# Designing a nanobody against ribosome hibernation promoting factor

Target, ribosome hibernation promoting factor from bacteria: MQMNITTRHYPDMTDALRAGVEDRLFKMERFFDRILEARVILTGEKHRHQAEITLHLPRGKRLSAKEVSTSMETAVDMAAKKIESQVKKFKEKRRDRKRVSVKI

Starting nanobody, numbered sequentially along the chain: QVQLAESGGGLVQPGGSLRLSCSASGGIDGIARLGWYRQAPGKQRELVASIYRLYPSYTNYADSVKGRFTISRDNVEKRVYLEMNNLKPEDTAVYYCNAIKFFKDYWGQGTQVTVSS

Backbone model:
């Protein structure tokens, strides 16, 4: 999985924040190993911090989640949980398509 | 709380080698990344090398140490290592073990590495 983490109007991105974002992306890759790319955009304003996570999956599929909070850490956590739920649903749908049912 | 302890620093001649070791204890569950920073006199602390807990094949190095330094870890003993080869006077610094857990940095005491003739 390739990772692209960018900031907009958020010059104070710490190494700890970057590592925390990367750790959450690695957790998703362990859960679903077909993720091609993860794009994360961290946007800062005075009292609004936005984290947007976009996953690029096979066959042009994209999953996206965006969250806003008063801290960037919280926005990242909320966005990560939201995108994890979407990955679970995508994985379940893909797994169901590959199963063979025996009719009686 | 994570507790970090470094060892392996010392005095070495240019071109020499050292191996730094760091042990992590306490609340080590949920550590995202382990690594090494260094701080030379009058300079800011800089990242030297890092390794991720869930993906140890994902390592990062400062440009100034690529090809000379190698980070590795021992999952069983919760240790991280820095193999330093072909040491230069510019590598003289206090080296700190670092852990990142839940968006927070944890630091060891530091170990002095001195590269001098």
């Amino acid at each position: 999985m390739q990772m692209n983490i960018t900031t907009r109007h958020y010059p104070d991105m710490t190494d700890a924040l970057r590592a925390g974002v990367e750790d959450r992306l690695f957790k998703m890759e362990r859960f679903f190993d077909r993720i091609l790319e993860a794009r994360v955009i961290l946007t800062g304003e005075k009292h609004r911090h936005q984290a947007e996570i976009t996953l690029h999956l096979p066959r042009g599929k994209r999953l996206s989640a965006k969250e806003v909070s008063t801290s960037m850490e919280t926005a990242v956590d909320m966005a990560a949980k939201k995108i994890e739920s979407q990955v679970k649903k995508f994985k379940e749908k893909r797994r169901d398509r590959k199963r063979v049912s025996v009719k009686i | 709380q994570v507790q970090l302890a470094e060892s392996g620093g010392g005095l070495v001649q240019p071109g020499g080698s050292l191996r730094l070791s760091c042990s992590a204890s306490g609340g080590i569950d949920g550590i995202a990344r382990l690594g090494w920073y260094r701080q030379a006199p009058g300079k800011q602390r800089e990242l030297v090398a890092s390794i991720y807990r869930l993906y140890p094949s994902y390592t990062n190095y400062a440009d100034s140490v690529k090809g000379r330094f190698t980070i590795s870890r021992d999952n069983v003993e919760k240790r991280v290592y820095l193999e330093m080869n072909n040491l230069k006077p510019e590598d003289t610094a206090v080296y700190y073990c670092n852990a990142i857990k839940f968006f927070k940095d944890y630091w060891g005491q530091g170990t002095q590495v001195t590269v001098s003739s």

Everything said here about structure and binding is computed from models, and none of it has been tested in the lab.

## Step 1: F103L and D105L

Q: Both swaps sit in CDR3. In the template, which for now is the starting nanobody, F103 packs against the target's L17, G20, R24, E73 and V76, while D105 only grazes A16. True or false: the F103L, D105L variant would outperform the template in binding the target.

A: False, it is predicted to underperform by a wide margin, so the template stays. The model finds no pose it can trust, leaving no new contacts to read. Leucine is greasy but lacks phenylalanine's flat ring, which may matter in this spot; the swap at 105 could also contribute.

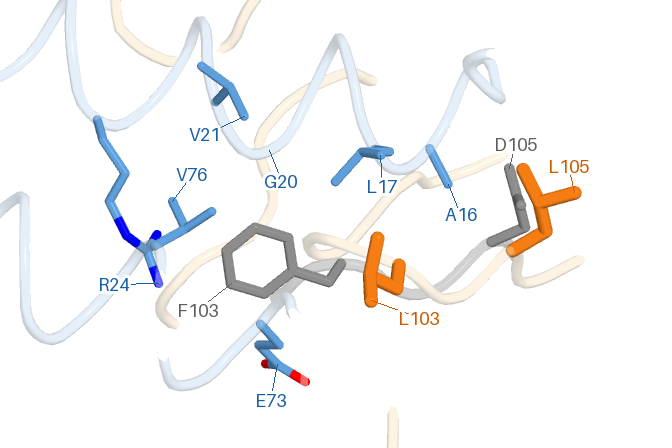
F103L and D105L near the target's L17, G20, R24, E73 and V76, with the old side chains in gray, the new ones in orange and the target's residues in blue. Each close-up shows one of several predicted models, with close polar atoms joined by dashes; the description keeps to bonds found in a majority of the models.

## Step 2: Y52I and Y55V

Q: These swaps are in CDR2. Y52 packs on the target's A19, E22 and F26 and hydrogen-bonds to E22; Y55 packs on F26. Is Y52I with Y55V likely to make the binder stickier toward the target?

A: No, it is predicted to be less sticky, and the template is kept. The variant's pose is too uncertain to show what replaces the old contacts. Both swaps trade an aromatic ring for a smaller aliphatic side chain, which probably leaves F26 less well covered.

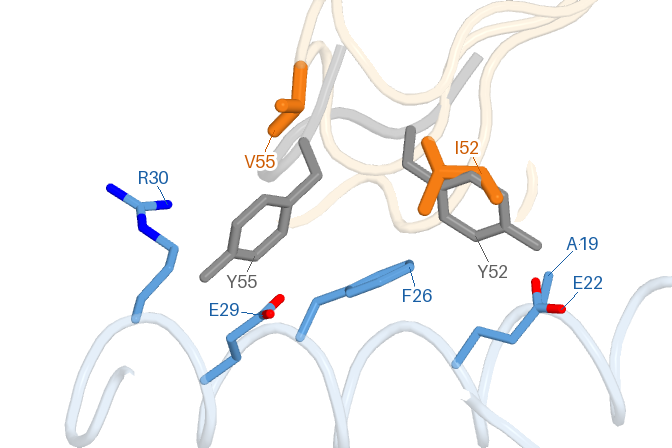
Y52I and Y55V beside the target's A19, E22 and F26.

## Step 3: Y52K and Y58F

Q: Here Y52, with its packing on A19, E22 and F26 and its hydrogen bond to E22, becomes lysine. Y58, also in CDR2 and packed on the target's F26, becomes phenylalanine. Judge the Y52K, Y58F variant: does binding to the target drop?

A: Yes, a large drop is predicted, and neither swap is kept. No reliable pose emerges. A lysine might be expected to suit acidic E22, but it has no ring to lay against A19 and F26, and that loss may outweigh any gain in charge.

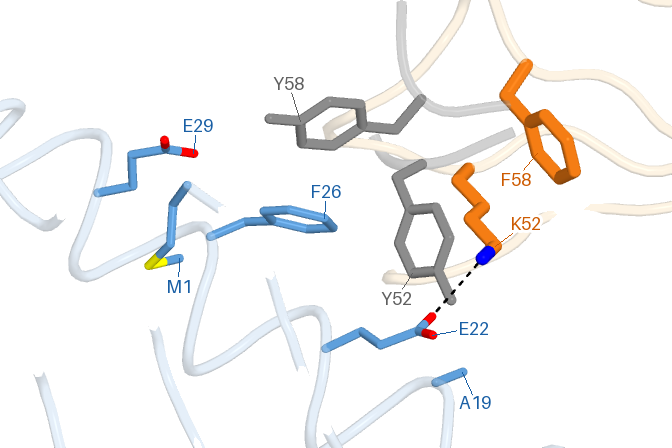
Y52K and Y58F near the target's A19, E22 and F26.

## Step 4: R33Y and F103G

Q: R33, in CDR1, forms a salt bridge with the target's D15 and packs on A19. F103 fills its CDR3 site against L17, G20, R24, E73 and V76. True or false: the R33Y, F103G variant would outperform the template.

A: False, it is predicted to fall far short, and the template is unchanged. The modeled complex is not dependable enough to list contacts. One swap removes a positive charge facing D15 and the other removes a whole side chain, so either or both could be responsible.

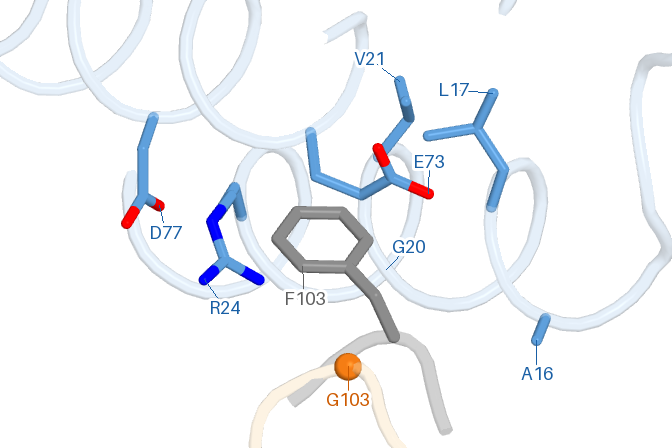
F103G, laid onto the earlier design's pose, near the target's L17, G20, R24 and E73.

## Step 5: I100N and F103M

Q: I100, in CDR3, packs on the target's A16 and A19, close to where F103 packs on L17, G20, R24, E73 and V76. Is I100N with F103M likely to make the binder stickier?

A: No, it is predicted to be much less sticky, so both original residues remain. Again the model commits to no clear pose. Asparagine puts a polar group where a greasy one faced two alanines, a likely mismatch, though F103M may share the blame.

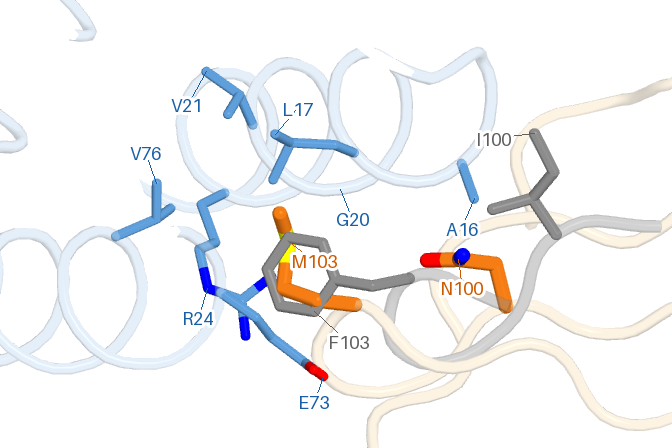
I100N and F103M near the target's A16, L17, G20, E73 and V76.

## Step 6: L54E and F103Y

Q: L54, in CDR2, packs on the target's K27 and R30. F103 keeps the CDR3 contacts already described. Judge the L54E, F103Y variant: does binding to the target drop?

A: No, it is predicted to climb, and both swaps enter the template. E54 forms a salt bridge with the target's R30 and packs on D23, F26 and K27, though its negative charge also sits near D23. Y103 keeps the packing on L17, G20, E73 and V76, trading R24 for D77. An acid suits the basic K27 and R30, which may help, but the two swaps' effects can't be separated.

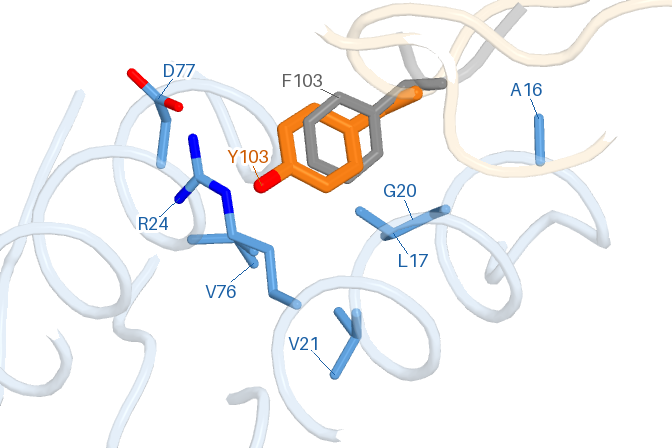
F103Y near the target's L17, G20, R24, V76 and D77.

## Step 7: R33F and Y52S

Q: R33 still pairs with the target's D15 and packs on A19. In the new template Y52 packs on A19, E22, D23 and F26 and hydrogen-bonds to E22. True or false: the R33F, Y52S variant would outperform the template.

A: False, it is predicted to do far worse, and the template holds. No trustworthy pose comes back. Phenylalanine cannot answer D15's charge, and serine is too small to cover what tyrosine covered; the pairing hides which loss weighs more.

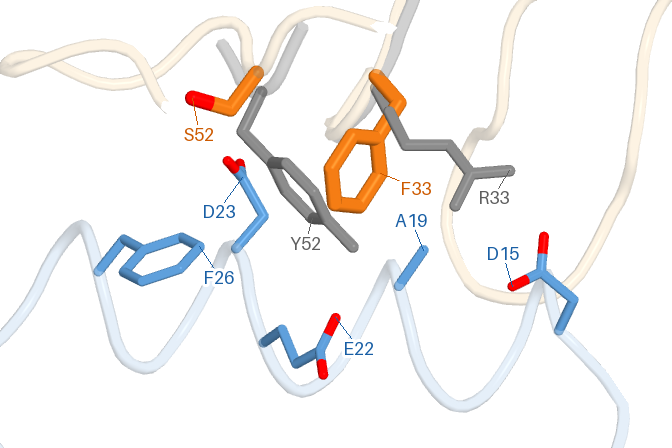
R33F and Y52S, laid onto the earlier design's pose, near the target's D15, A19, E22 and F26.

## Step 8: I100L and D105L

Q: I100 packs on the target's A16 and A19, and D105 hardly meets A16. Is I100L with D105L likely to make the binder stickier?

A: No, it is predicted to be less sticky, so the template stays put. Yet L100 keeps both alanine contacts, L105 now packs on A16, and Y37 and Y103 gain hydrogen bonds to the target's D15 and D77. Backbone hydrogen bonds from R53 and E54 to D23 disappear. On balance, these contacts don't clearly explain the decline.

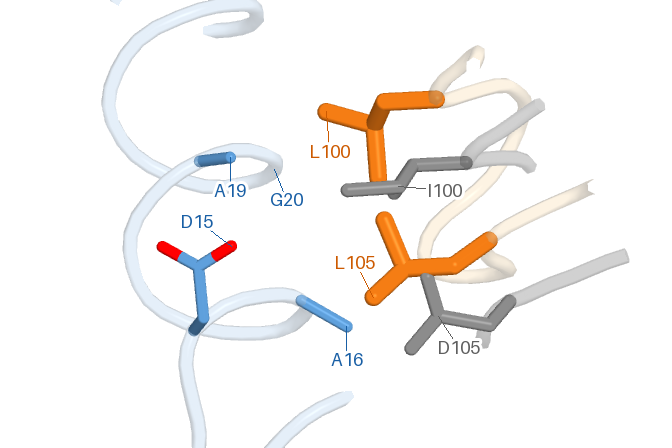
I100L and D105L near the target's D15, A16, A19 and G20.

## Step 9: Y52R and I100Q

Q: Y52 covers the target's A19, E22, D23 and F26, with a hydrogen bond to E22, while I100 packs on A16 and A19. Judge the Y52R, I100Q variant: does binding to the target drop?

A: Yes, a steep drop is predicted, and neither swap is adopted. The model offers no firm pose. As with lysine earlier, a positive charge near E22 does not appear to make up for the missing ring, although the polar glutamine at 100 may also hurt.

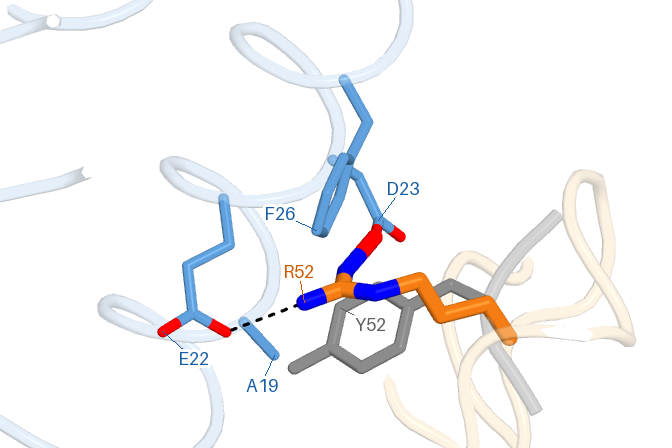
Y52R near the target's A19, E22, D23 and F26.

## Step 10: R33H and I100T

Q: R33 makes the salt bridge to the target's D15 and packs on A19; I100 packs on A16 and A19. True or false: the R33H, I100T variant would outperform the template.

A: False, it is predicted to underperform badly, leaving the template as it was. Its pose is unresolved. Histidine is shorter than arginine and less reliably charged, so it is probably a weaker partner for D15, while threonine is more polar than isoleucine.

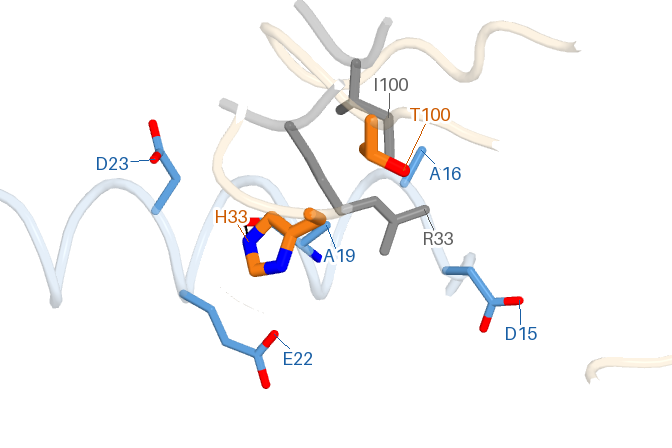
R33H and I100T near the target's D15, A16 and A19.

## Step 11: R53L and Y103M

Q: R53, in CDR2, gives a backbone hydrogen bond to the target's D23. Y103 packs on L17, G20, E73, V76 and D77. Is R53L with Y103M likely to make the binder stickier?

A: No, it is predicted to be less sticky, and the template carries on unchanged. L53 holds no lasting contact, and M103 keeps all of Y103's packing except D77. Y52 also loses A19. Methionine's lack of a ring may explain part of the loss, but R53L changes at the same time.

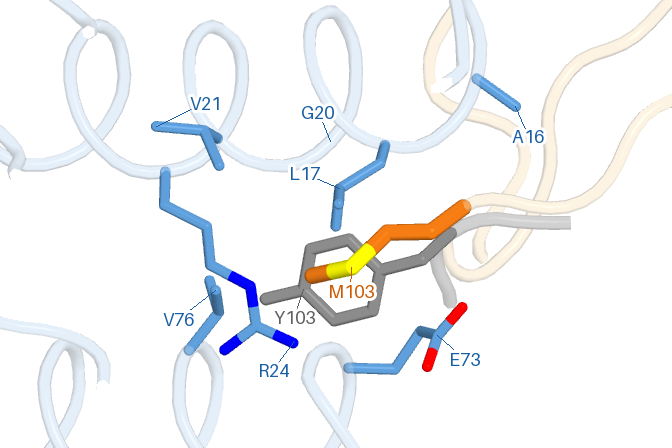
Y103M near the target's L17, G20, R24, E73 and V76.

## Step 12: R33K and D105E

Q: This step keeps the charge at both positions. R33 has its salt bridge to the target's D15 and its packing on A19; D105 scarcely reaches A16. Judge the R33K, D105E variant: does binding to the target drop?

A: Yes, it is predicted to drop, so R33 and D105 stay. K33 still packs on A19 but no longer shows the salt bridge with D15, and E105 is as marginal as D105 was. The lost pairing is a plausible reason, suggesting that positive charge alone is not enough at 33.

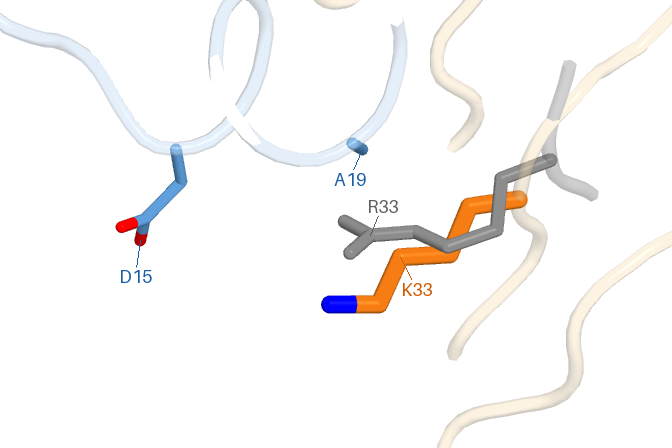
R33K near the target's D15 and A19.

## Step 13: E54K and I100H

Q: E54 forms a salt bridge with the target's R30, packs on D23, F26 and K27, and gives D23 a backbone hydrogen bond. I100 packs on A16 and A19. True or false: the E54K, I100H variant would outperform the template.

A: False, it is predicted to be far weaker, and the template is retained. No pose is clear enough to interpret. Lysine would bring positive charge toward K27 and R30, where repulsion is likely, while histidine is a more polar fit for the alanines.

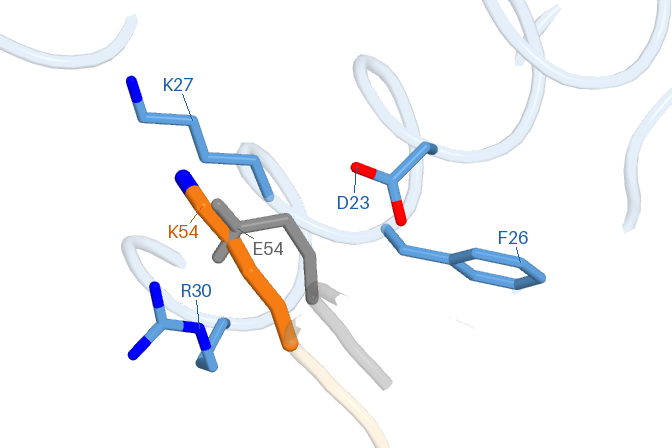
E54K, laid onto the earlier design's pose, near the target's D23, F26, K27 and R30.

## Step 14: A32P and I100D

Q: A32, in CDR1, packs on the target's D23, and I100 packs on A16 and A19. Is A32P with I100D likely to make the binder stickier?

A: No, it is predicted to be much less sticky; both swaps are dropped. The model can't place the variant with any assurance. Aspartate sets a charge against two small greasy residues, and proline may stiffen the loop, so the cause remains shared.

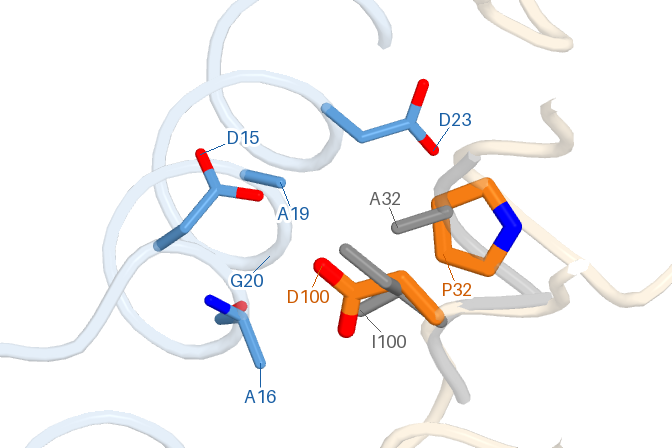
A32P and I100D, laid onto the earlier design's pose, near the target's D15, A16, A19 and D23.

## Step 15: E54I and Y55K

Q: E54 has its salt bridge with the target's R30 and its packing on D23, F26 and K27, but also an unfavorable like charge near D23. Y55 packs on F26. Judge the E54I, Y55K variant: does binding to the target drop?

A: No, it is predicted to climb, and the template now carries I54 and K55. I54 packs on F26, K27 and R30, while K55 keeps F26 and adds a salt bridge with E29. That new charge pairing, along with relief of the clash near D23, may explain the gain, though the swaps came together.

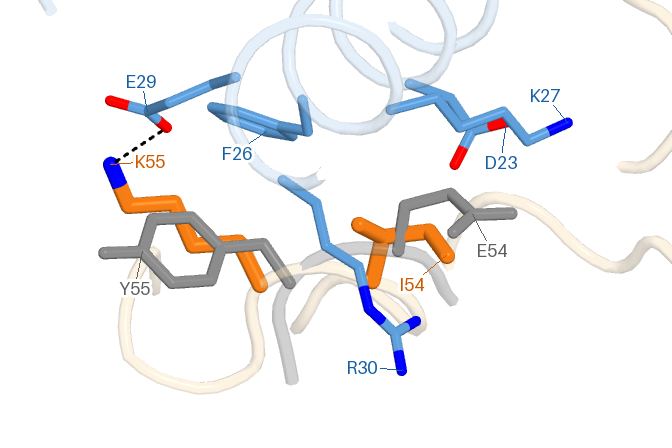
E54I and Y55K near the target's D23, F26, K27, E29 and R30.

## Step 16: Y52N and I54P

Q: Y52 now packs on the target's A19, E22 and F26 and hydrogen-bonds to E22; I54 packs on F26, K27 and R30. True or false: the Y52N, I54P variant would outperform the template.

A: False, it is predicted to underperform heavily, and the template is kept. N52 merely brushes E22 and P54 holds nothing steadily. R53 gains a salt bridge with D23, but K55 loses F26 and R33 loses A19. Losing greasy cover over F26 probably costs more than the new charge pair returns.

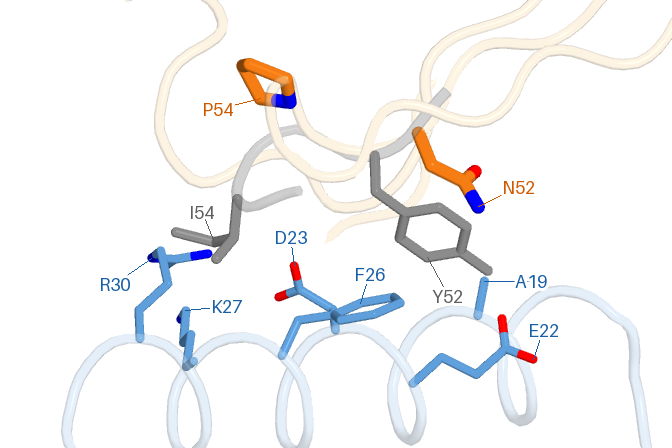
Y52N and I54P near the target's A19, E22, D23, F26 and K27.

## Step 17: Y52L and I100S

Q: Y52 keeps its packing on the target's A19, E22 and F26 and its hydrogen bond to E22, and I100 its packing on A16 and A19. Is Y52L with I100S likely to make the binder stickier?

A: No, it is predicted to be less sticky, so the template stands. L52 reaches only F26, S100 only A16, and R33's salt bridge with D15 is gone. Y58 picks up E22, evidently without full compensation. Both new side chains are smaller, which fits the thinner contact.

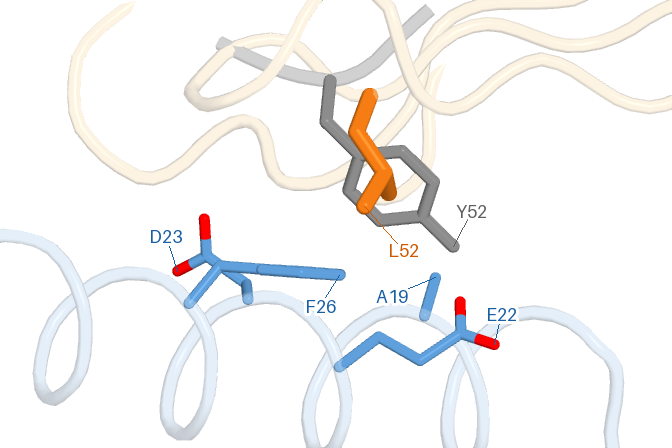
Y52L near the target's A19, E22, D23 and F26.

## Step 18: R33L and Y103F

Q: R33 pairs with the target's D15 and packs on A19. Y103 packs on L17, G20, E73 and V76. Judge the R33L, Y103F variant: does binding to the target drop?

A: Yes, it is predicted to drop sharply, and the template keeps both residues. No solid pose appears. Phenylalanine occupied 103 in the starting nanobody, so the missing hydroxyl seems an incomplete explanation; losing the charge that faces D15 is a likely contributor.

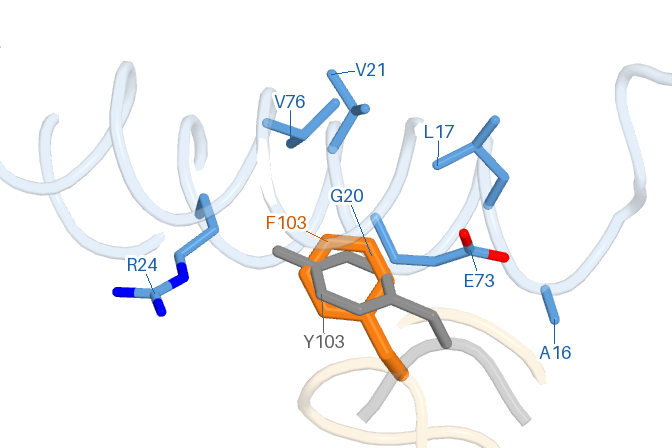
Y103F near the target's L17, G20, R24, E73 and V76.

## Step 19: Y52F and F102L

Q: Y52 packs on the target's A19, E22 and F26 and hydrogen-bonds to E22. F102, in CDR3, barely meets D77. True or false: the Y52F, F102L variant would outperform the template.

A: True, it is predicted to outperform it, and both swaps are carried forward. F52 keeps A19, E22 and F26, adds D23, and gives up the hydrogen bond. L102 makes no steady contact, and I54 lets go of R30. The ring at 52 seems to matter more than its hydroxyl, though F102L may play some part.

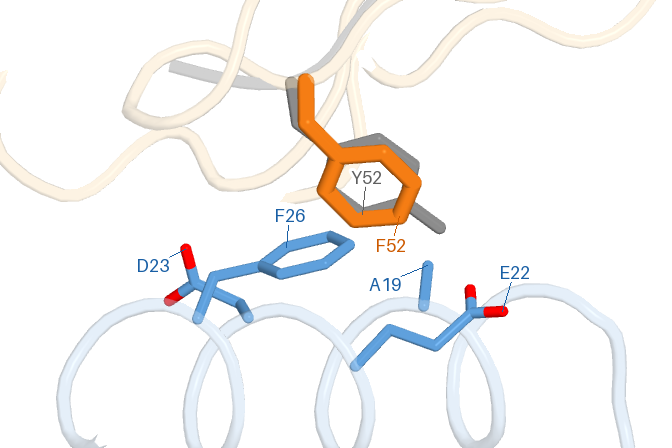
Y52F near the target's A19, E22, D23 and F26.

## The final design

The last template is the best design overall, predicted to bind far better than the starting nanobody. It carries Y52F, L54I, Y55K, F102L and F103Y.

Final nanobody: QVQLAESGGGLVQPGGSLRLSCSASGGIDGIARLGWYRQAPGKQRELVASIFRIKPSYTNYADSVKGRFTISRDNVEKRVYLEMNNLKPEDTAVYYCNAIKLYKDYWGQGTQVTVSS

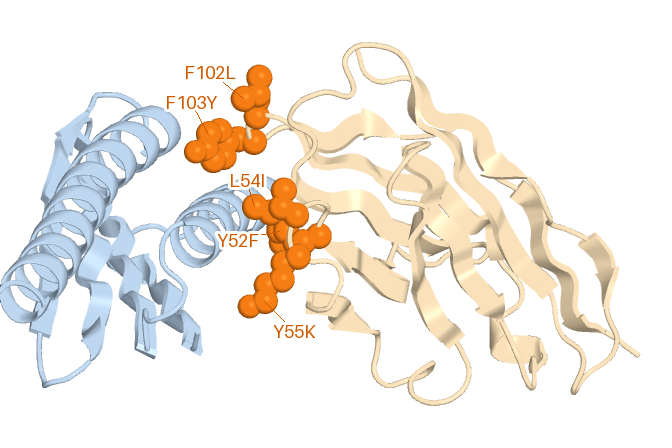
The whole final complex, with the target in pale blue, the nanobody in pale orange and the side chains that differ from the start as orange spheres.

## What this target wants from a binder

The predictions favor a flat aromatic residue at 52, over the target's A19, E22 and F26. Aliphatic, small polar and positively charged replacements all fared worse, always with a partner swap, while phenylalanine did well.

At 33, they favor arginine, which pairs with D15 and packs on A19. Every substitute lost ground, even lysine, though never tested alone. At 100, isoleucine suits A16 and A19; polar and charged residues look poor, and the leucine result is clouded by D105L.

At 103, an aromatic ring looks best against L17, G20 and E73. Tyrosine arrived in a winning pair, but its edge over phenylalanine is unproven. Position 54 tolerates glutamate or isoleucine near F26 and K27, while lysine and proline appeared in losing pairs. Lysine at 55 is promising because it can reach E29 while still covering F26.

The safest reading is to keep the rings and greasy contacts, match charge only where a partner is within reach, and test the swaps singly before crediting any one of them.